Scientist: The target is 4a-hydroxytetrahydrobiopterin dehydratase: MMQLEKVFSFNNFEEALAFTNKVGRISEAAGHHPAVLTEWGRVSITWWSHKIRGLHHNDFIMAAKTDAIQTL

The starting binder is a nanobody: QVQLQESGGGLVQAGGSLRLSCAASGSILSNSVMDWDRQAPGKQRELVATITKDGIEWYADSVKGRFTISRDNAKNTVYLQMNSLKPEDTAVYYCNALRKIGPDKYSIYWGQGTQVTVSS

Structure prediction before any mutation:
Amino acid sequence: MMQLEKVFSFNNFEEALAFTNKVGRISEAAGHHPAVLTEWGRVSITWWSHKIRGLHHNDFIMAAKTDAIQTL
Amino acid sequence: QVQLQESGGGLVQAGGSLRLSCAASGSILSNSVMDWDRQAPGKQRELVATITKDGIEWYADSVKGRFTISRDNAKNTVYLQMNSLKPEDTAVYYCNALRKIGPDKYSIYWGQGTQVTVSS
């Protein structure tokens, strides 16, 4: 089983938590639920490869949304 | 430094249309993922639409086919075109930006919101 992991850094816990909530809302609306680890100034998001392998439009947008801050 | 200002809200009859605008300061829109959220009284805030810096769009199922997000980087503005409005669309609509500020470092900016009221 393959995993996709992305780590995002922030200035503080408040920003990290706000980002976590945004990821949660996108995930819930799309029916695709990653693991999300939130720490002070840091959010780690993990997606399972079996959900990603059969790429849905929403899965691509979810990955692009989480990666769009860095690059697409 | 980044400030977001929403406008275009108001009262509209069911079936009508509105276009919301989100003006950003600082010429940073091109490096940000932009969202529209909404919050109705007594409900949780929900993500309505997202547009990436490269123009990839996402919509909540409740608004697909009725709402369109777009951006104009030259005007540093994001739009939400809302058609076929329903009373259920009544909410405060918020614009926000997720911006890269360094290697793997990000910040989130929020607007103050604009009220949309859809009468039956």

With each chain numbered sequentially, where is the site?

Colleague: It spans the target's strand at K6 to S9, the loop at F10 and N11, helical residues from E14 to A29, and the tail around A68 to L72. Every structure and outcome here is computed, and none is measured. The starting binder has no reliable pose.

Scientist: Tell me plainly whether V33->W, in CDR1, helps or harms binding.

Colleague: It is predicted to help. The binder now settles with W33 against target I26, I69 and L72, where a broad ring probably covers nonpolar surface that valine cannot reach. This mutant becomes the running best.

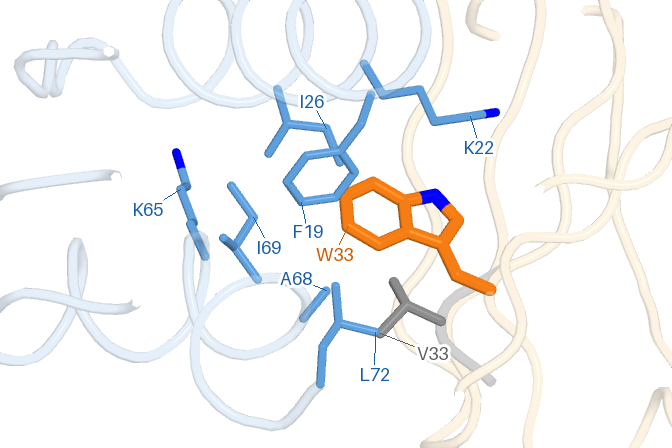
V33->W near target I26, I69 and L72, with the old side chain gray, the new one orange and target residues blue. Only one of the repeated predictions is pictured each time, with dashes for its possible hydrogen bonds; some don't hold up in repeat predictions, and the text doesn't count them.

Scientist: Does K53->I + W58->L, in CDR2, weaken or strengthen the association?

Colleague: Weakens it, by prediction. K53 only grazed target T71, while W58 lay against I26, A29 and A30. The mutant has no dependable pose. Shrinking that ring may cost something here, but the substitutions aren't separated.

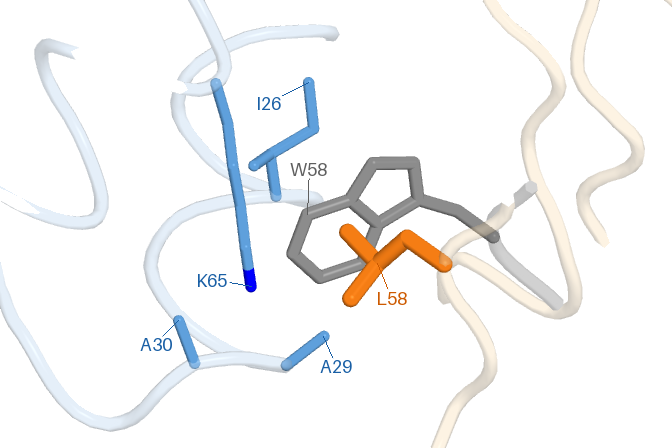
W58->L near target I26, A29 and A30.

Scientist: Would W33->L hurt how the binder sticks?

Colleague: Yes, it's predicted to hurt. Leucine touches target A68 instead of I26, I69 and L72, and the pose shifts, taking binder L98 off target F10. Being hydrophobic is apparently not enough here, so W33 stays.

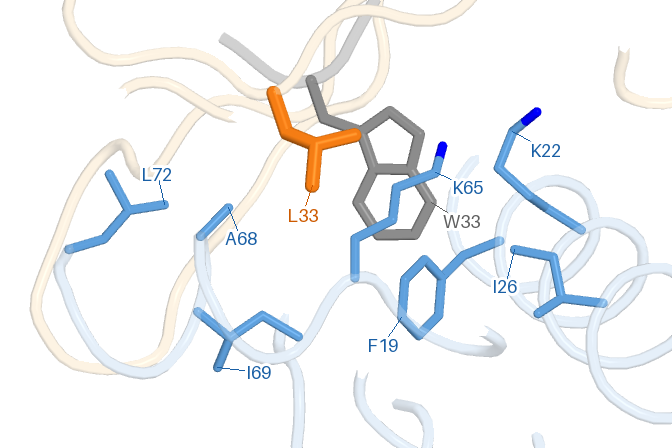
W33->L near target I26, A68, I69 and L72.

Scientist: Does K100->R + S107->R + I108->M, in CDR3, undermine what the running best does well?

Colleague: No, it builds on it, with a large predicted gain. S107 hydrogen-bonded to target E15, whereas R107 forms a salt bridge with it and rests against N11. M108 keeps isoleucine's contacts with target F10, A18, F19 and K22 and its backbone hydrogen bond to E15, and now packs against E15 too. Position 100 has no steady contact either way. The charge pairing is a plausible contributor, but the pose also shifts and no substitution is isolated. All three carry forward.

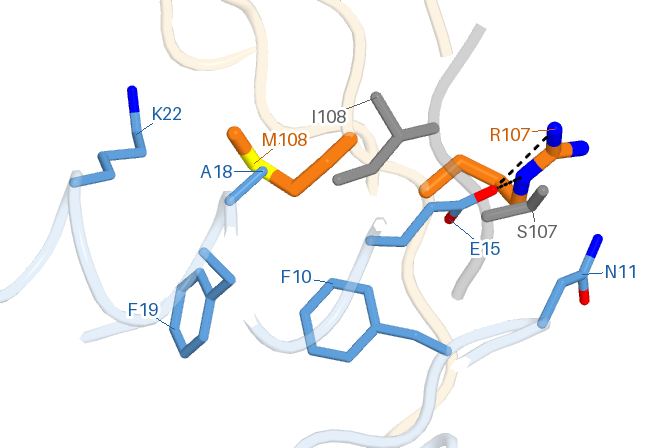
I108->M and S107->R near target F10, N11, E15 and F19.

Scientist: What is the expected affinity change for D54->N + D104->Y + Y106->D?

Colleague: A large decrease, with no convincing pose. D54, in CDR2, had no steady contact. In CDR3, D104 formed a salt bridge with target K6, Y106 lay against F8 and F10, and both paired with the S9 backbone. A carboxylate probably suits those phenylalanines poorly, though the other substitutions may contribute.

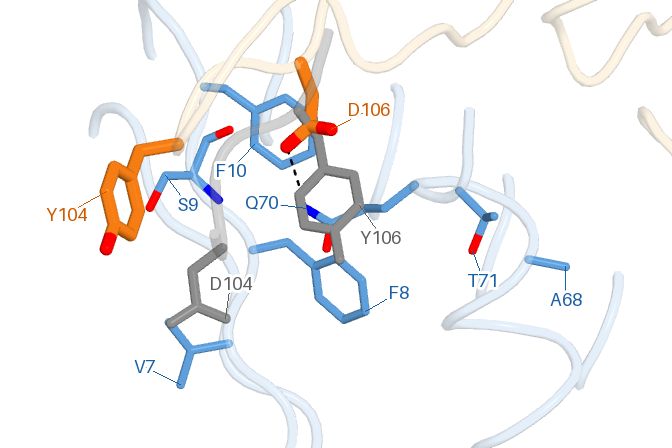
Y106->D and D104->Y near target F8, S9 and F10.

Scientist: Does T52->E + K105->G help or harm?

Colleague: It harms predicted binding greatly, leaving no clear pose. T52, in CDR2, had no steady contact and K105, in CDR3, only brushed target S9, so the contacts don't explain it. Glycine might loosen the loop.

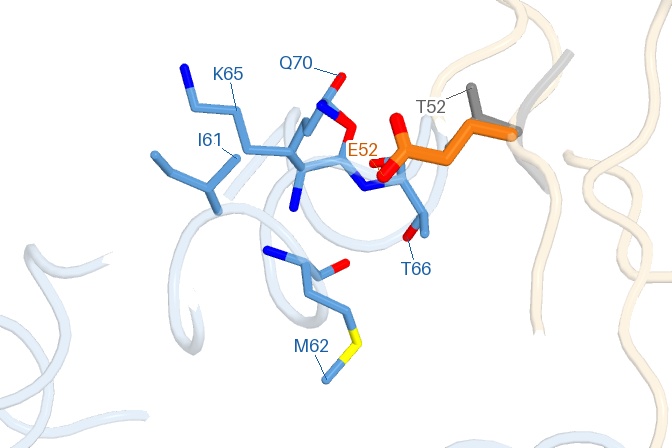
T52->E laid onto the earlier pose, near target M62, K65 and T66.

Scientist: Does M34->V + W58->N weaken or strengthen the association?

Colleague: Strengthens it, in the model. Position 34, in CDR1, skims target K22 either way. N58 gives up tryptophan's contacts with target A29 and M62, while binder K53 gains one with L72. That hardly explains the gain, but the ring at 58 is evidently dispensable in this background. This is the new running best.

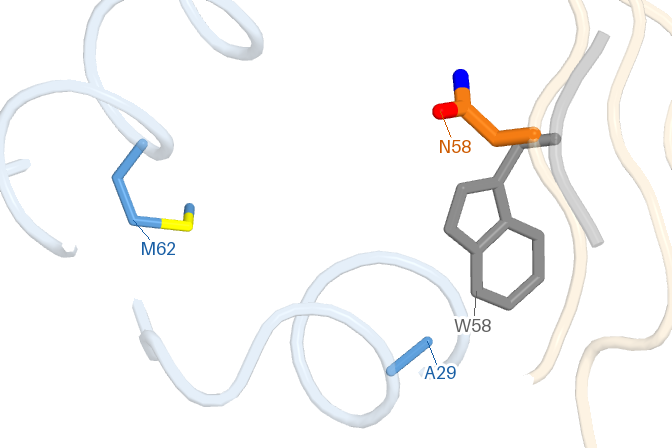
W58->N near target A29 and M62.

Scientist: Would N96->G, at the base of CDR3, hurt?

Colleague: Yes, a large loss is predicted. N96 hydrogen-bonded to target K22, and with glycine no reliable pose emerges. The amide may help hold that lysine, or glycine may unsettle the loop.

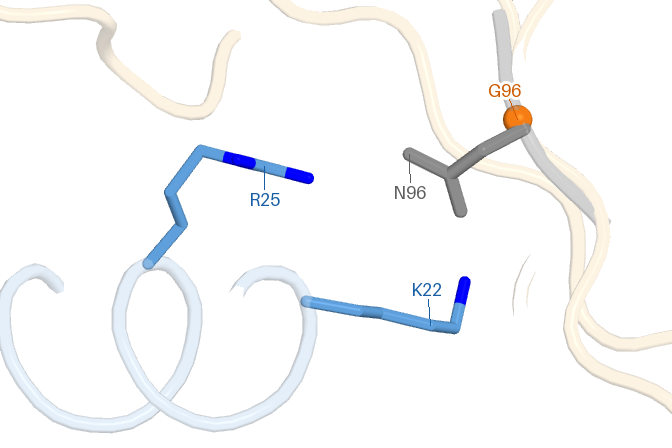
N96->G laid onto the earlier pose, near target K22 and R25.

Scientist: Does Y106->G undermine the running best?

Colleague: Yes, severely, by prediction. The backbone bond to target S9 survives, but packing against F8, F10 and L72 goes, and binder R107 stops packing on target E15. Backbone pairing alone seems insufficient without a side chain covering that patch.

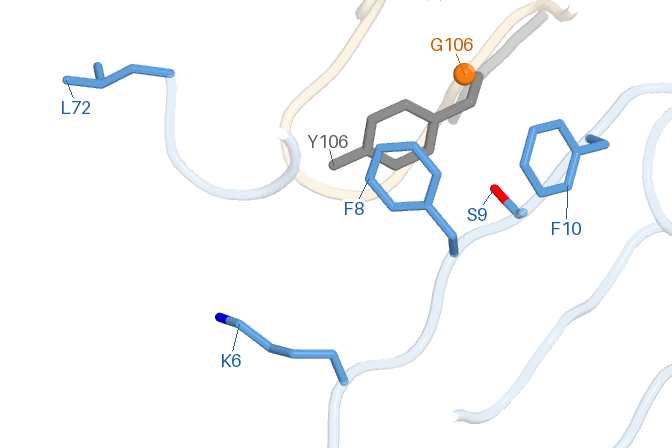
Y106->G near target F8, S9, F10 and L72.

Scientist: And the expected affinity change for Y106->R?

Colleague: None to speak of. Arginine keeps the contacts with target F8, F10 and L72 and the S9 pairing. It adds a hydrogen bond to the L72 backbone but brings positive charge near target K6. Its long side chain can apparently stand in for the ring. The running best keeps Y106.

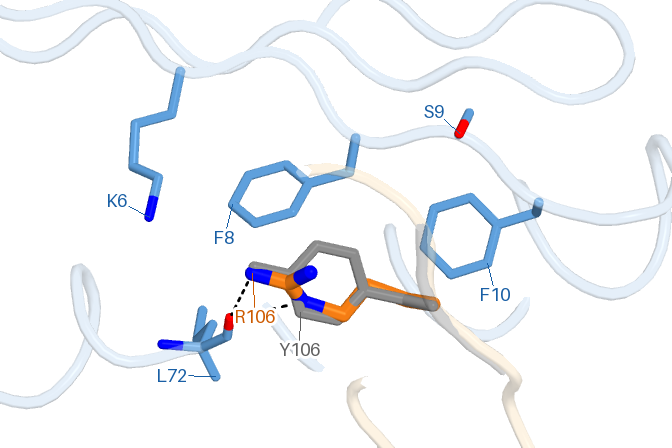
Y106->R near target K6, F8, F10 and L72.

Scientist: Tell me plainly whether W33->T + R100->Q helps or harms.

Colleague: Neither, really, in the prediction. W33 packed against target K22, I26, A68, I69 and L72, with a backbone hydrogen bond to K22, while threonine just grazes K22. Q100 loses arginine's contact with L72. The contacts don't explain this tolerance, though the revised CDR3 may now carry more of the load. Neither substitution is kept.

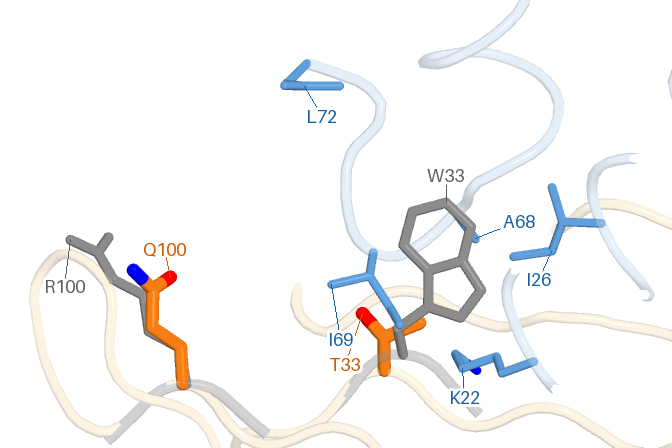
W33->T and R100->Q near target K22, I26, I69 and L72.

Scientist: Does V34->S + L98->F + M108->Q weaken or strengthen the association?

Colleague: It's predicted to weaken it sharply, with no settled pose. V34 hardly touched the target, but L98 and M108, in CDR3, both lay against target F10, F19 and K22. A bulkier ring could crowd that patch and a polar amide could suit it poorly, but I can't apportion the loss.

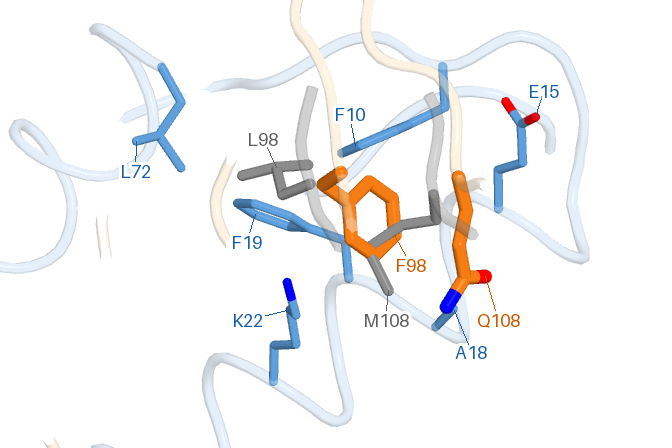
L98->F and M108->Q near target F10, F19 and K22.

Scientist: Would D35->Y + D104->N hurt?

Colleague: Yes, the modelled loss is large. D35, in CDR1, formed a salt bridge with target K22, whereas tyrosine makes no steady contact. The binder sits differently, with N104 touching target M2 and pairing with the Q3 backbone instead of S9. Losing the charge partner for K22 is one plausible cause.

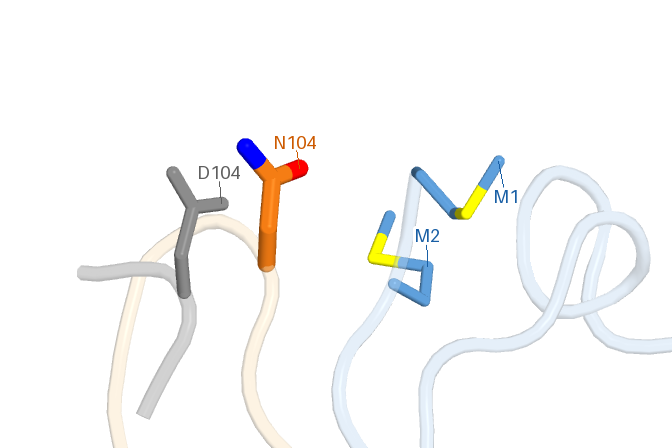
D104->N near target M1 and M2, with the old binder laid onto the new pose.

Scientist: Does D35->N + K53->A + Y106->R undermine the running best?

Colleague: Yes, predicted binding falls steeply and the pose becomes uncertain. R106 was tolerated alone, which points toward the other two or the combination. K53 touched target L72, but that contact also vanished in mutants that held level. I suspect D35->N most, since an amide cannot form the salt bridge to target K22.

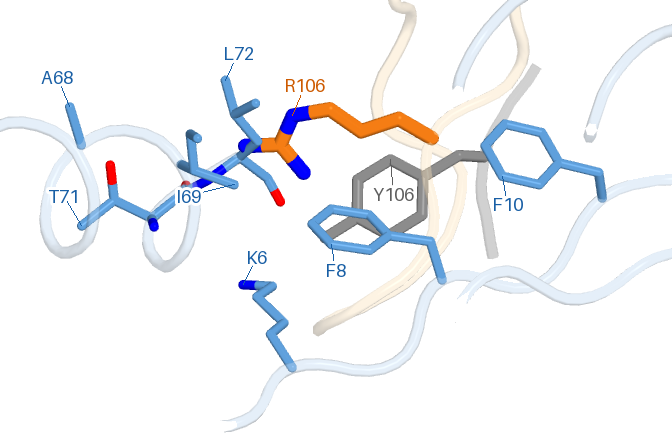
Y106->R laid onto the earlier pose, near target K6, F8, F10 and L72.

Scientist: What is the expected affinity change for D104->L?

Colleague: A decrease. Leucine keeps the backbone pairing with target S9 and even adds a hydrogen bond there, so the contacts don't account for it. Aspartate may better suit the loop's shape or the nearby charge of target K6.

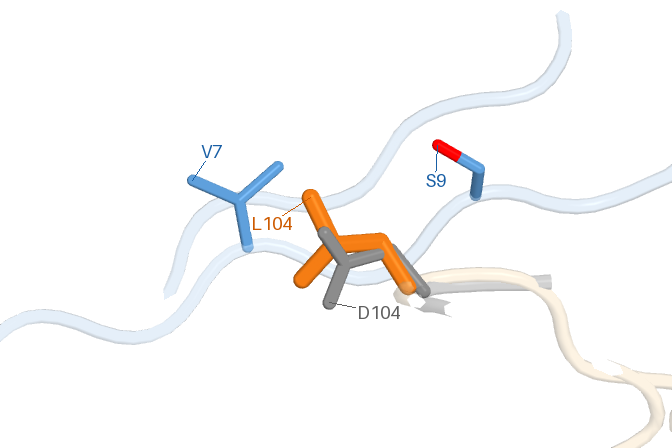
D104->L near target V7 and S9.

Scientist: Does L98->Y + R107->K help or harm?

Colleague: It harms predicted binding greatly, and no firm pose remains. L98 nestled among target F10, F19, K22 and L72, where tyrosine may be too bulky. Lysine keeps the charge with which R107 met target E15, but lacks its hydrogen-bonding geometry. Either could matter.

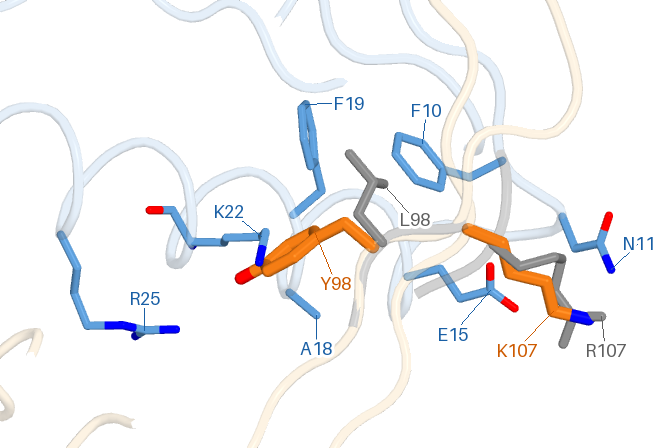
L98->Y and R107->K laid onto the earlier pose, near target F10, E15, F19 and K22.

Scientist: Does W33->T + K105->R weaken or strengthen the association?

Colleague: It's predicted to do neither. Of tryptophan's contacts, T33 keeps only target L72, and R105 brushes S9 and N11 where lysine rested on S9. Again the ring looks replaceable in this background. The running best is unchanged.

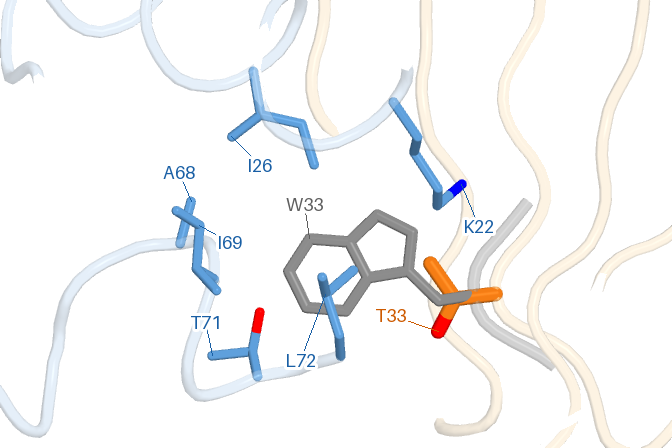
W33->T near target K22, I26, I69 and L72.

Scientist: Would Y106->L + R107->N + M108->L hurt?

Colleague: Yes, it's predicted to hurt a lot. L106 still covers target F8 and F10 and pairs with S9, but N107 loses the E15 salt bridge and L108 touches only A18. Binder L98 also leaves target F10. The losses at 107 and 108 look likeliest to matter, though neither is isolated.

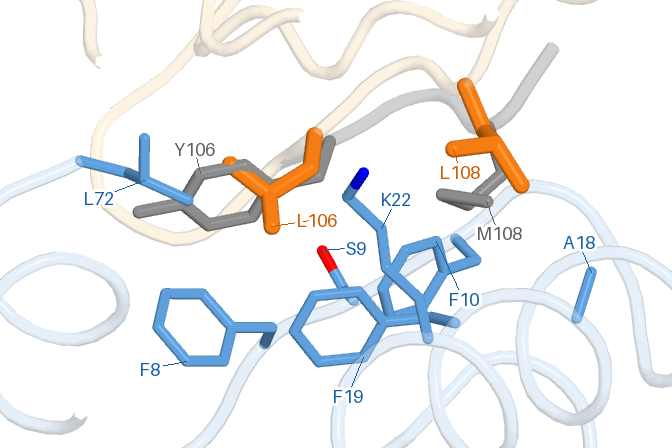
Y106->L and M108->L near target F8, F10, A18 and F19.

Scientist: Which design comes out best overall?

Colleague: The one carrying V33->W + M34->V + W58->N + K100->R + S107->R + I108->M. Its predicted binding is far better than the start's, with moderate confidence in the interface.

Its sequence is: QVQLQESGGGLVQAGGSLRLSCAASGSILSNSWVDWDRQAPGKQRELVATITKDGIENYADSVKGRFTISRDNAKNTVYLQMNSLKPEDTAVYYCNALRRIGPDKYRMYWGQGTQVTVSS

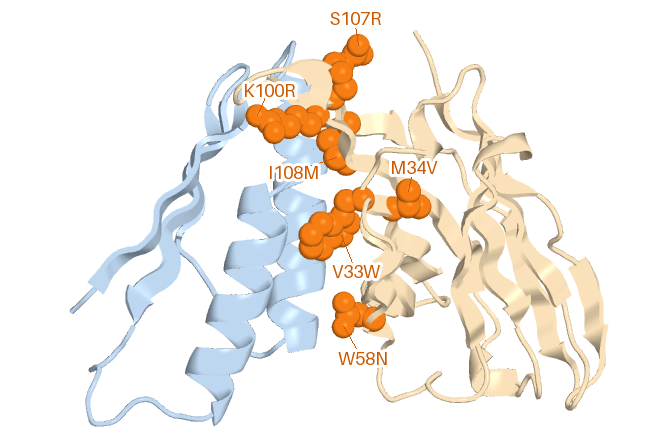
The final complex, with the target pale blue, the binder pale orange and side chains that differ from the start as orange spheres.

Scientist: So what does this target want from a binder?

Colleague: The predictions favor a CDR3 that pairs its backbone with target S9 through positions 104 and 106 and covers the patch around F8, F10 and F19. That suggests leucine at 98, methionine at 108 and a large side chain, tyrosine or arginine, at 106. They also favor polar partners for the target's charges: R107 for E15, D35 and N96 for K22, and framework D37 for R25, although D37 is never varied. Tryptophan at 33 helps early by covering target I26, I69 and L72, but threonine keeps pace in later pairs.

They argue against glycine at 96 or 106 and leucine at 33 or 104. Less certainly, since these come only in combinations, they discourage aromatic rings at 98, removing the charge at 35, and replacing R107 or M108.